Client: The site on emfourin, the protealysin inhibitor from Aureibaculum, mixes greasy aromatic rings with acidic and basic side chains. How does a nanobody cover the first while satisfying the second?

The target sequence: MFYNIHISGGFANIQREYEGKLDIDIQQKENLKKVLNNPNLVNENKNLTDAFVYDVKLNIDGKIYGATFNESTIPQEIVNLVDEIEKSTT

The starting nanobody: QVQLQESGGGLVQAGGSLRLSCAASGRTSRIFTTGWFRQAPGKEREFVAAVARIGGATYNADSVKGRFTISRDNAKNTVSLQMNSLKPEDTAVYYCAASDISSYREEEYDYWGQGTQVTVSS

Backbone model:
């Protein structure tokens, strides 16, 4: 799987970009496709001015999946993916 | 639910240093920010510092900038506040707090520790 994930906002309006390739199993592929095609609709009372925004683009088996999330709408599957990517990068 | 436990408070002379620690337990998978607030007697609780989940981004209140350093300890799943060049006006109860969004606003923090006393003598 190829990924391009842009993270912006938060404290001091920082910008982070993760780009690369990650090998994932069939179950994780299906979970990621599902959450990128079915965005969460969440009614939040939180102030999101300083929250991070995630622009996610995945190439899974030659097909492009993409969505934009904030910290209140981001699926756990995407949070876990970003955590895994951060551990694997030097 | 998330539980937070502060440690490292105490009595110190002006110009001295202390290191506070905050241990998080429970369902921490959606915690995006951990930070410190403080409340002196007769004053409103104020923001001190926070560290974000993403890339370890940090923010310090202007009153402690250059003196306090917040950090995350990946090995112990803890957040620490290194307090240097302490002043009598830093005397307060220090609270660890956590939020499911990145924020320095108190109202966005859902989980709070019981607090640890820091006393700075002149």
């Amino acid at each position: 799987m190829f990924y391009n994930i842009h993270i912006s906002g938060g404290f001091a309006n920082i910008q982070r970009e993760y780009e690369g390739k990650l090998d994932i199993d069939i179950q994780q592929k299906e979970n990621l496709k599902k959450v990128l095609n079915n965005p969460n609709l969440v009614n939040e009372n939180k102030n999101l001015t300083d929250a991070f925004v995630y622009d996610v683009k995945l190439n899974i088996d030659g097909k492009i999946y993409g969505a934009t999330f904030n910290e209140s709408t981001i699926p756990q599957e995407i949070v876990n993916l970003v955590d895994e990517i951060e551990k694997s990068t030097t | 639910q998330v539980q937070l436990q502060e440690s490292g408070g105490g009595l110190v002379q002006a110009g001295g240093s202390l290191r506070l620690s905050c241990a998080a337990s429970g369902r921490t998978s959606r915690i995006f920010t951990t930070g410190w607030f403080r409340q002196a007697p007769g004053k409103e609780r104020e923001f001190v510092a926070a560290v974000a989940r993403i890339g370890g981004a940090t923010y310090n209140a202007d009153s402690v900038k250059g003196r306090f350093t917040i950090s995350r300890d990946n090995a112990k799943n803890t957040v620490s506040l290194q307090m240097n060049s302490l002043k009598p006006e830093d005397t307060a109860v220090y609270y660890c707090a956590a939020s499911d969004i990145s924020s320095y606003r108190e109202e966005e923090y859902d989980y709070w520790g019981q607090g640890t006393q820091v006393t700075v003598s002149s």

Consultant: It needs nonpolar packing and polar partners close together. The structures and outcomes here are all computed, so each verdict on binding is a prediction from a modeled interface, not a measurement. Numbering is sequential along each chain, without an antibody scheme. Every mutation is in the nanobody, and each design is compared with the template, the best design so far.

Client: Take S103→K in CDR3. The serine only grazes target F11 and D50.

Consultant: That design is expected to be a weaker binder, and it has no reliable pose. Lysine might seem a natural partner for D50, but it may not fit here, or may be repelled by the target's K46.

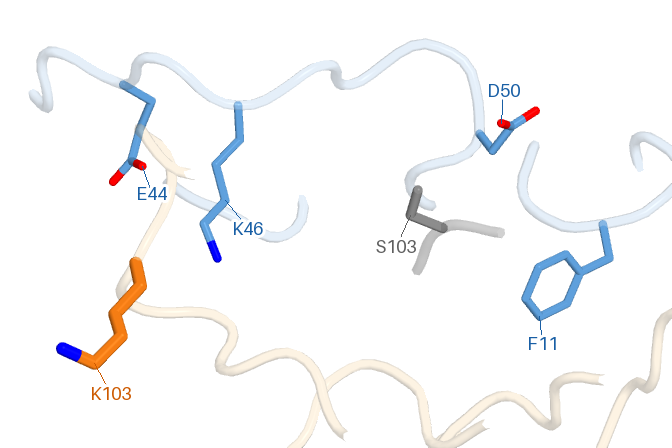
S103→K laid onto the earlier design's pose near target F11, K46 and D50, with the old side chain gray, the new one orange and target residues blue. These views use one predicted model apiece and draw its polar contacts as dashes; some don't hold up in repeat predictions, and the text doesn't count them.

Client: What about G55→L in CDR2, where the glycine backbone hydrogen-bonds to target E86?

Consultant: Predicted binding is about the same, so the template stays. Leucine lies against target I14 and R16, and nanobody F32 reaches target I74, but the E86 bond and the salt bridge from nanobody R105 to target D50 disappear. Gains and losses may cancel.

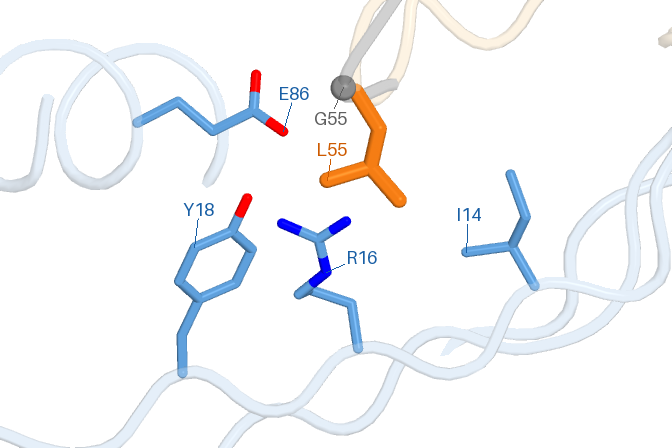
G55→L with target I14, R16, Y18 and E86.

Client: And F32→K + I101→D? F32 in CDR1 rests on target E71 and V79, and I101 in CDR3 on target K46, L48 and E71.

Consultant: Expect a far weaker binder, with no credible pose. Both mutations put a charge where a hydrophobic side chain was packed, which probably costs more than any new ion pair repays. Their effects can't be separated.

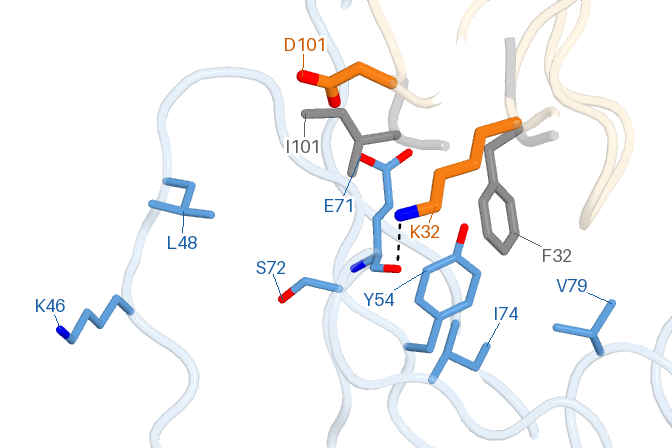
F32→K + I101→D amid target K46, L48, E71, I74 and V79.

Client: Suppose the glycine bonded to target E86 changes another way, G55→E.

Consultant: This is expected to be a stronger binder, and it becomes the template. The backbone of E55 hydrogen-bonds to target R16, although nanobody Y104 loses target F11 and R105 loses target D50. An acid may suit the positive charge of R16, but no salt bridge appears and the acidic E86 is also close, so the contacts explain the gain only partly.

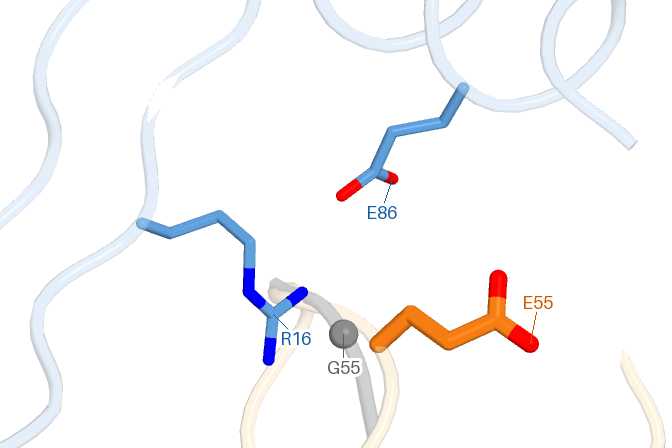
G55→E with target R16 and E86.

Client: How does R30→Q + F32→Y fare in CDR1? R30 hydrogen-bonds to the backbone of target E71 and I74, while F32 sits against target E71, I74 and V79.

Consultant: The prediction is a much weaker binder whose placement is uncertain. Glutamine may be too short to keep the arginine's bonds, and tyrosine brings a hydroxyl into a largely greasy spot. Either could be responsible.

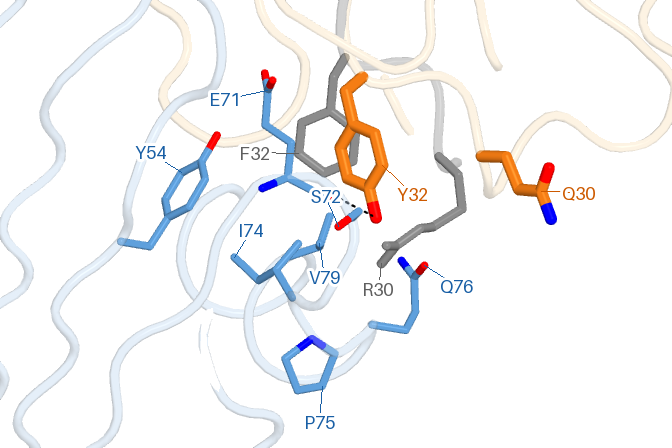
R30→Q + F32→Y near target E71, I74, Q76 and V79.

Client: Consider T58→V + S102→Y. T58 in CDR2 just brushes target F11 and A12. S102 in CDR3 touches target F11 and F52, and hydrogen-bonds to E71 through both backbone and side chain.

Consultant: It is expected to bind far more weakly, and no dependable pose emerges. Valine is about the size of threonine, so I suspect the tyrosine of crowding a snug site, though the pair doesn't prove that.

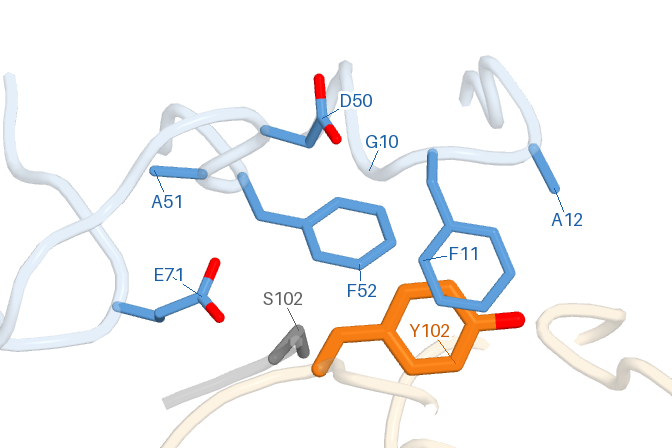
S102→Y among target F11, D50, F52 and E71.

Client: What happens with T33→S + I54→L? T33 in CDR1 contacts target F11, and I54 in CDR2 lies on target I7, F52 and Y54.

Consultant: Together they give what is expected to be a far stronger binder, which is the new template. Both residues keep the same partners, so the contacts don't explain the jump. Serine drops a methyl group and leucine moves a branch away from the backbone, perhaps letting the surfaces settle closer. Neither can take the credit alone.

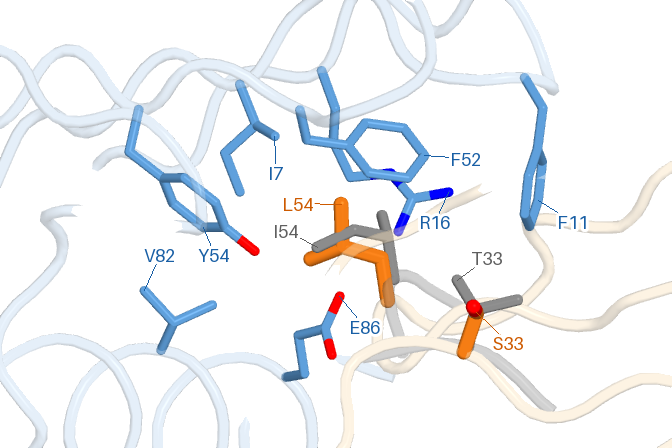
T33→S + I54→L with target I7, F11, F52 and Y54.

Client: Now T58→F + S102→A. T58 still only skims target F11 and A12, and S102 keeps its contacts with target F11, F52 and E71.

Consultant: A far weaker binder is expected, without a trustworthy pose. Alanine lacks the hydroxyl that bonds to E71, and phenylalanine may be too bulky at 58. This design can't tell those costs apart.

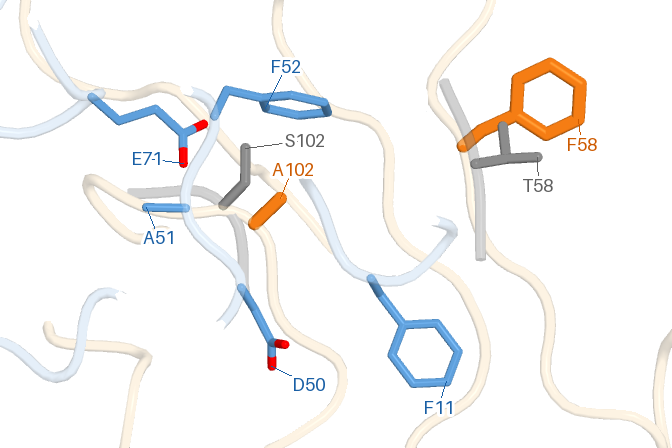
T58→F + S102→A near target F11, D50, F52 and E71.

Client: And S33→T + Y104→F? S33 touches target F11, and Y104 in CDR3 leans on target D50.

Consultant: That one is predicted to be a weaker binder. T33 still meets F11, and F104 touches both F11 and D50, so the added contact doesn't yield a better design. The restored methyl may fit less well, or the ring may miss its hydroxyl beside an acid.

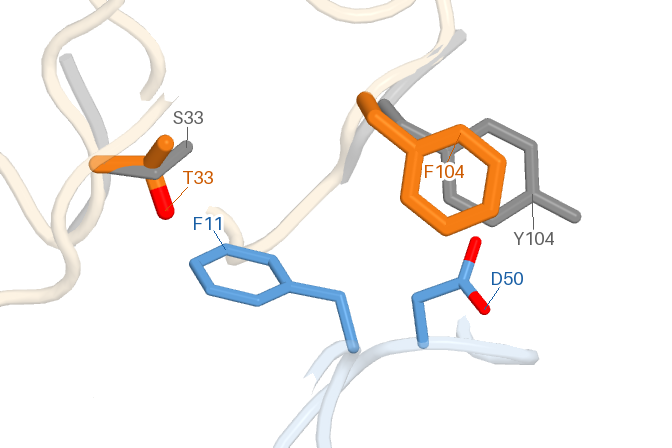
S33→T + Y104→F with target F11 and D50.

Client: What does R53→H do in CDR2? The arginine lies along target V79 and forms a salt bridge with D83.

Consultant: It is expected to make a much weaker binder, and the pose becomes unreliable. Histidine is shorter and mostly uncharged at neutral pH, so it probably can't replace the bridge to this helix. As a lone mutation, it points directly to the value of R53.

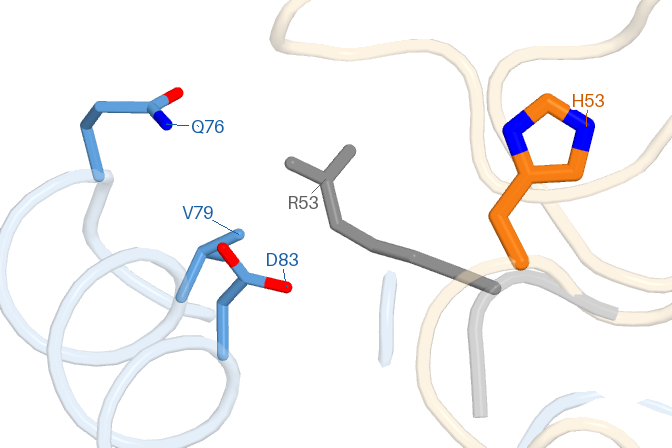
R53→H beside target Q76, V79 and D83.

Client: How about Y104→K, replacing the tyrosine that rests on target D50?

Consultant: The expectation is a stronger binder, and it takes over as the template. K104 makes a salt bridge and a backbone hydrogen bond with D50, and also lies against target F11. Elsewhere, nanobody I101 gains contact with target E71 and R105 with target N47, while D110 loses its bridge to target K46. Lysine likely suits the spot because its carbon chain can cover a ring while its tip pairs with an acid.

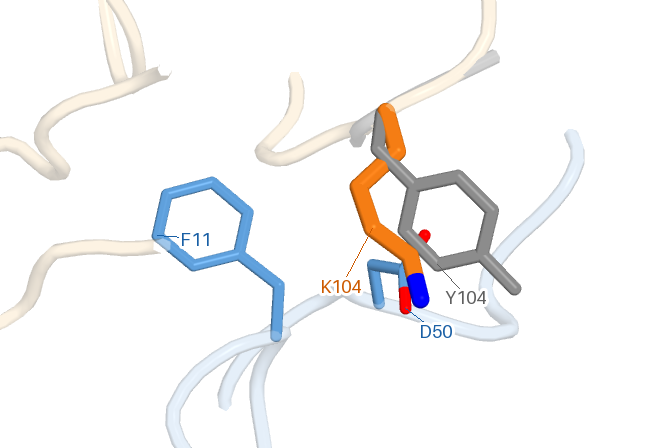
Y104→K with target F11 and D50.

Client: Then K104→F, swapping that lysine on target F11 and D50 for a ring?

Consultant: It comes out as a weaker predicted binder. F104 merely touches D50, with neither polar bond, and nanobody I101 lets go of target E71. The bridge from nanobody D110 to target K46 returns but apparently doesn't compensate. This supports charge pairing over aromatic bulk at 104.

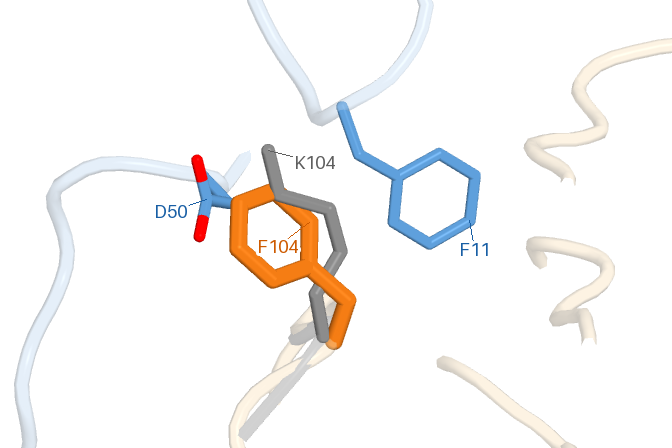
K104→F with target F11 and D50.

Client: What about S102→R + R105→T in CDR3? S102 sits against target F11 and F52 and bonds to E71, while R105 touches target N47.

Consultant: Binding is expected to be far weaker, with no clear pose. Arginine could in principle pair with E71, but it is probably too large for the serine's place. Shortening R105 may contribute too.

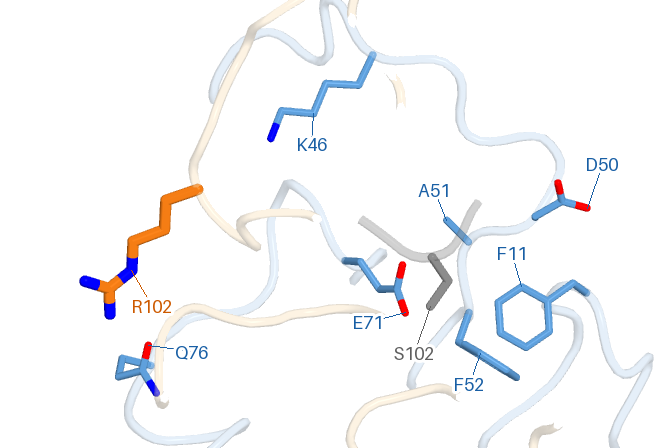
S102→R laid onto the earlier design's pose, near target F11, D50, F52 and E71.

Client: And S102→A alone, changing the serine that touches target F11 and F52 and bonds twice to E71?

Consultant: This is expected to be a weaker binder. Alanine keeps both aromatic contacts and the backbone bond to E71, and nanobody D110 regains target K46. The side-chain bond to E71 is gone, so the hydroxyl appears to matter. The milder loss hints that T58→F added to the earlier pair's drop, although the templates differ.

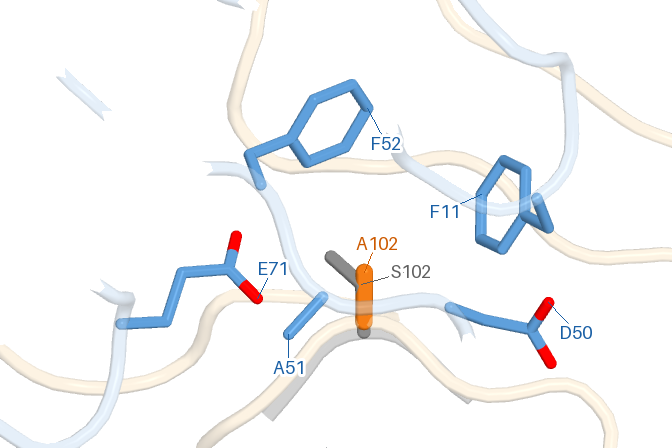
S102→A with target F11, F52 and E71.

Client: Take A52→K + S103→G. A52 in CDR2 nestles against target F11 and F52, and S103 has only a light touch on target F11 and D50.

Consultant: The design is predicted to be a far weaker binder and has no convincing pose. A long, charged side chain probably can't fit where a methyl group meets two rings. Glycine may also loosen CDR3, so the cause remains open.

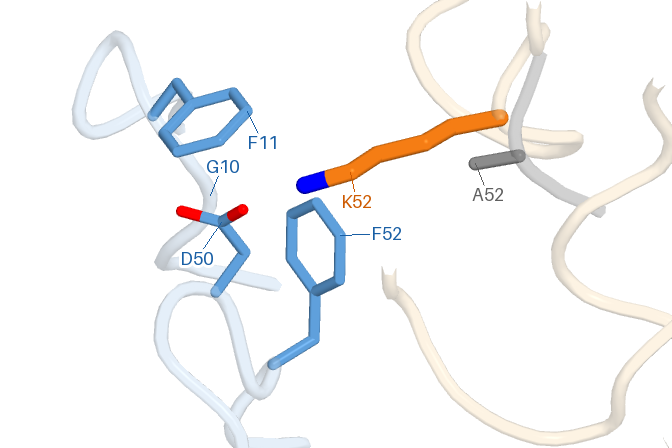
A52→K near target G10, F11, D50 and F52.

Client: What does F32→Y do by itself? The phenylalanine contacts target E71, I74 and V79.

Consultant: That one hydroxyl is expected to make a far weaker binder. Y32 keeps E71 and I74 but trades V79 for target Y54. Nanobody L54 leaves Y54 for target R16, while nanobody S29 and R30 lose hydrogen bonds to target Q76 and E71, respectively. The ring seems to shift to accommodate its hydroxyl, disturbing its neighbors. This could also account for the earlier result with R30→Q, leaving that mutation's own effect unknown.

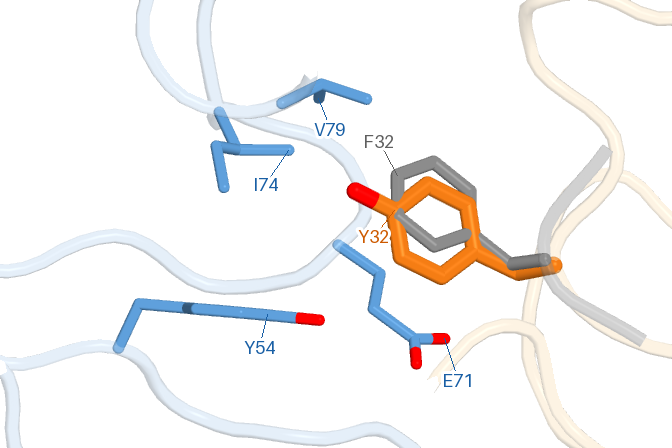
F32→Y with target Y54, E71, I74 and V79.

Client: And E55→R + S102→R? The backbone of E55 bonds to target R16 and E86, with its acid close to E86. S102 still contacts target F11, F52 and E71.

Consultant: I would expect a far weaker binder, and its pose is unresolved. R55 could relieve repulsion from E86 but would face the positive R16. Every design with a large residue at 102 fares this poorly, which suggests crowding there, though each carries a second mutation.

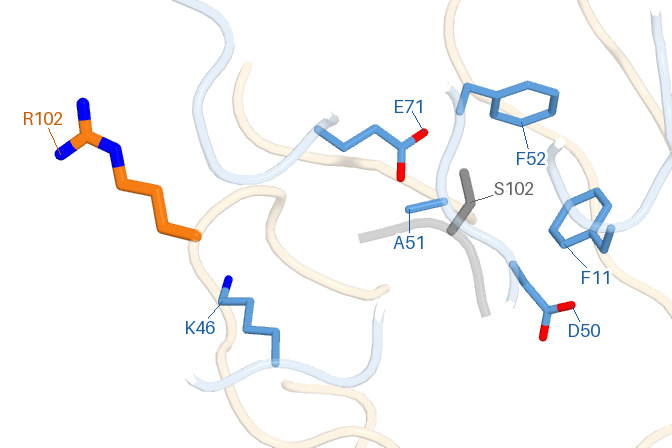
S102→R placed on the earlier design's pose, among target F11, K46, F52 and E71.

Client: So which design is best overall?

Consultant: The one carrying T33→S + I54→L + G55→E + Y104→K. It is expected to be a far stronger binder than the starting nanobody, and its modeled interface is confident.

Its sequence: QVQLQESGGGLVQAGGSLRLSCAASGRTSRIFSTGWFRQAPGKEREFVAAVARLEGATYNADSVKGRFTISRDNAKNTVSLQMNSLKPEDTAVYYCAASDISSKREEEYDYWGQGTQVTVSS

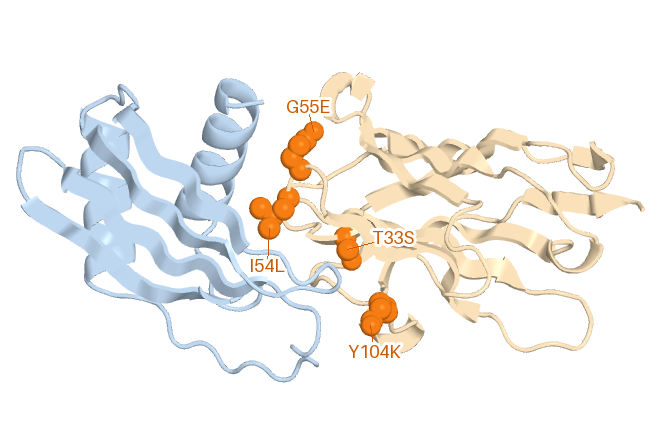
The whole final complex, with the target pale blue, the nanobody pale orange and the side chains that differ from the start as orange spheres.

Client: What does this target want from a binder?

Consultant: The predictions favor small side chains around target F11 and F52, namely nanobody S33, A52 and S102, with the hydroxyl of S102 bonded to target E71. They favor hydrophobic packing from F32 on target I74 and V79, from L54 on target I7, F52 and Y54, and from I101 near target L48. The support for S33 and L54 is joint, and A52 and I101 change only in pairs.

Around that packing, they favor long positive side chains at the target's acids, with R53 on D83 and K104 on D50, and glutamate at 55 near target R16. The best model also keeps R30 bonded to the target backbone and D100 paired with target K46.

They argue against a hydroxyl on the ring at 32, histidine at 53, lysine at 103 and an aromatic ring in place of K104. With less certainty, they also discourage bulk at 52 or 102 and charges at 32 or 101. An opposite charge nearby seems to help only when the side chain has the room and reach to meet it.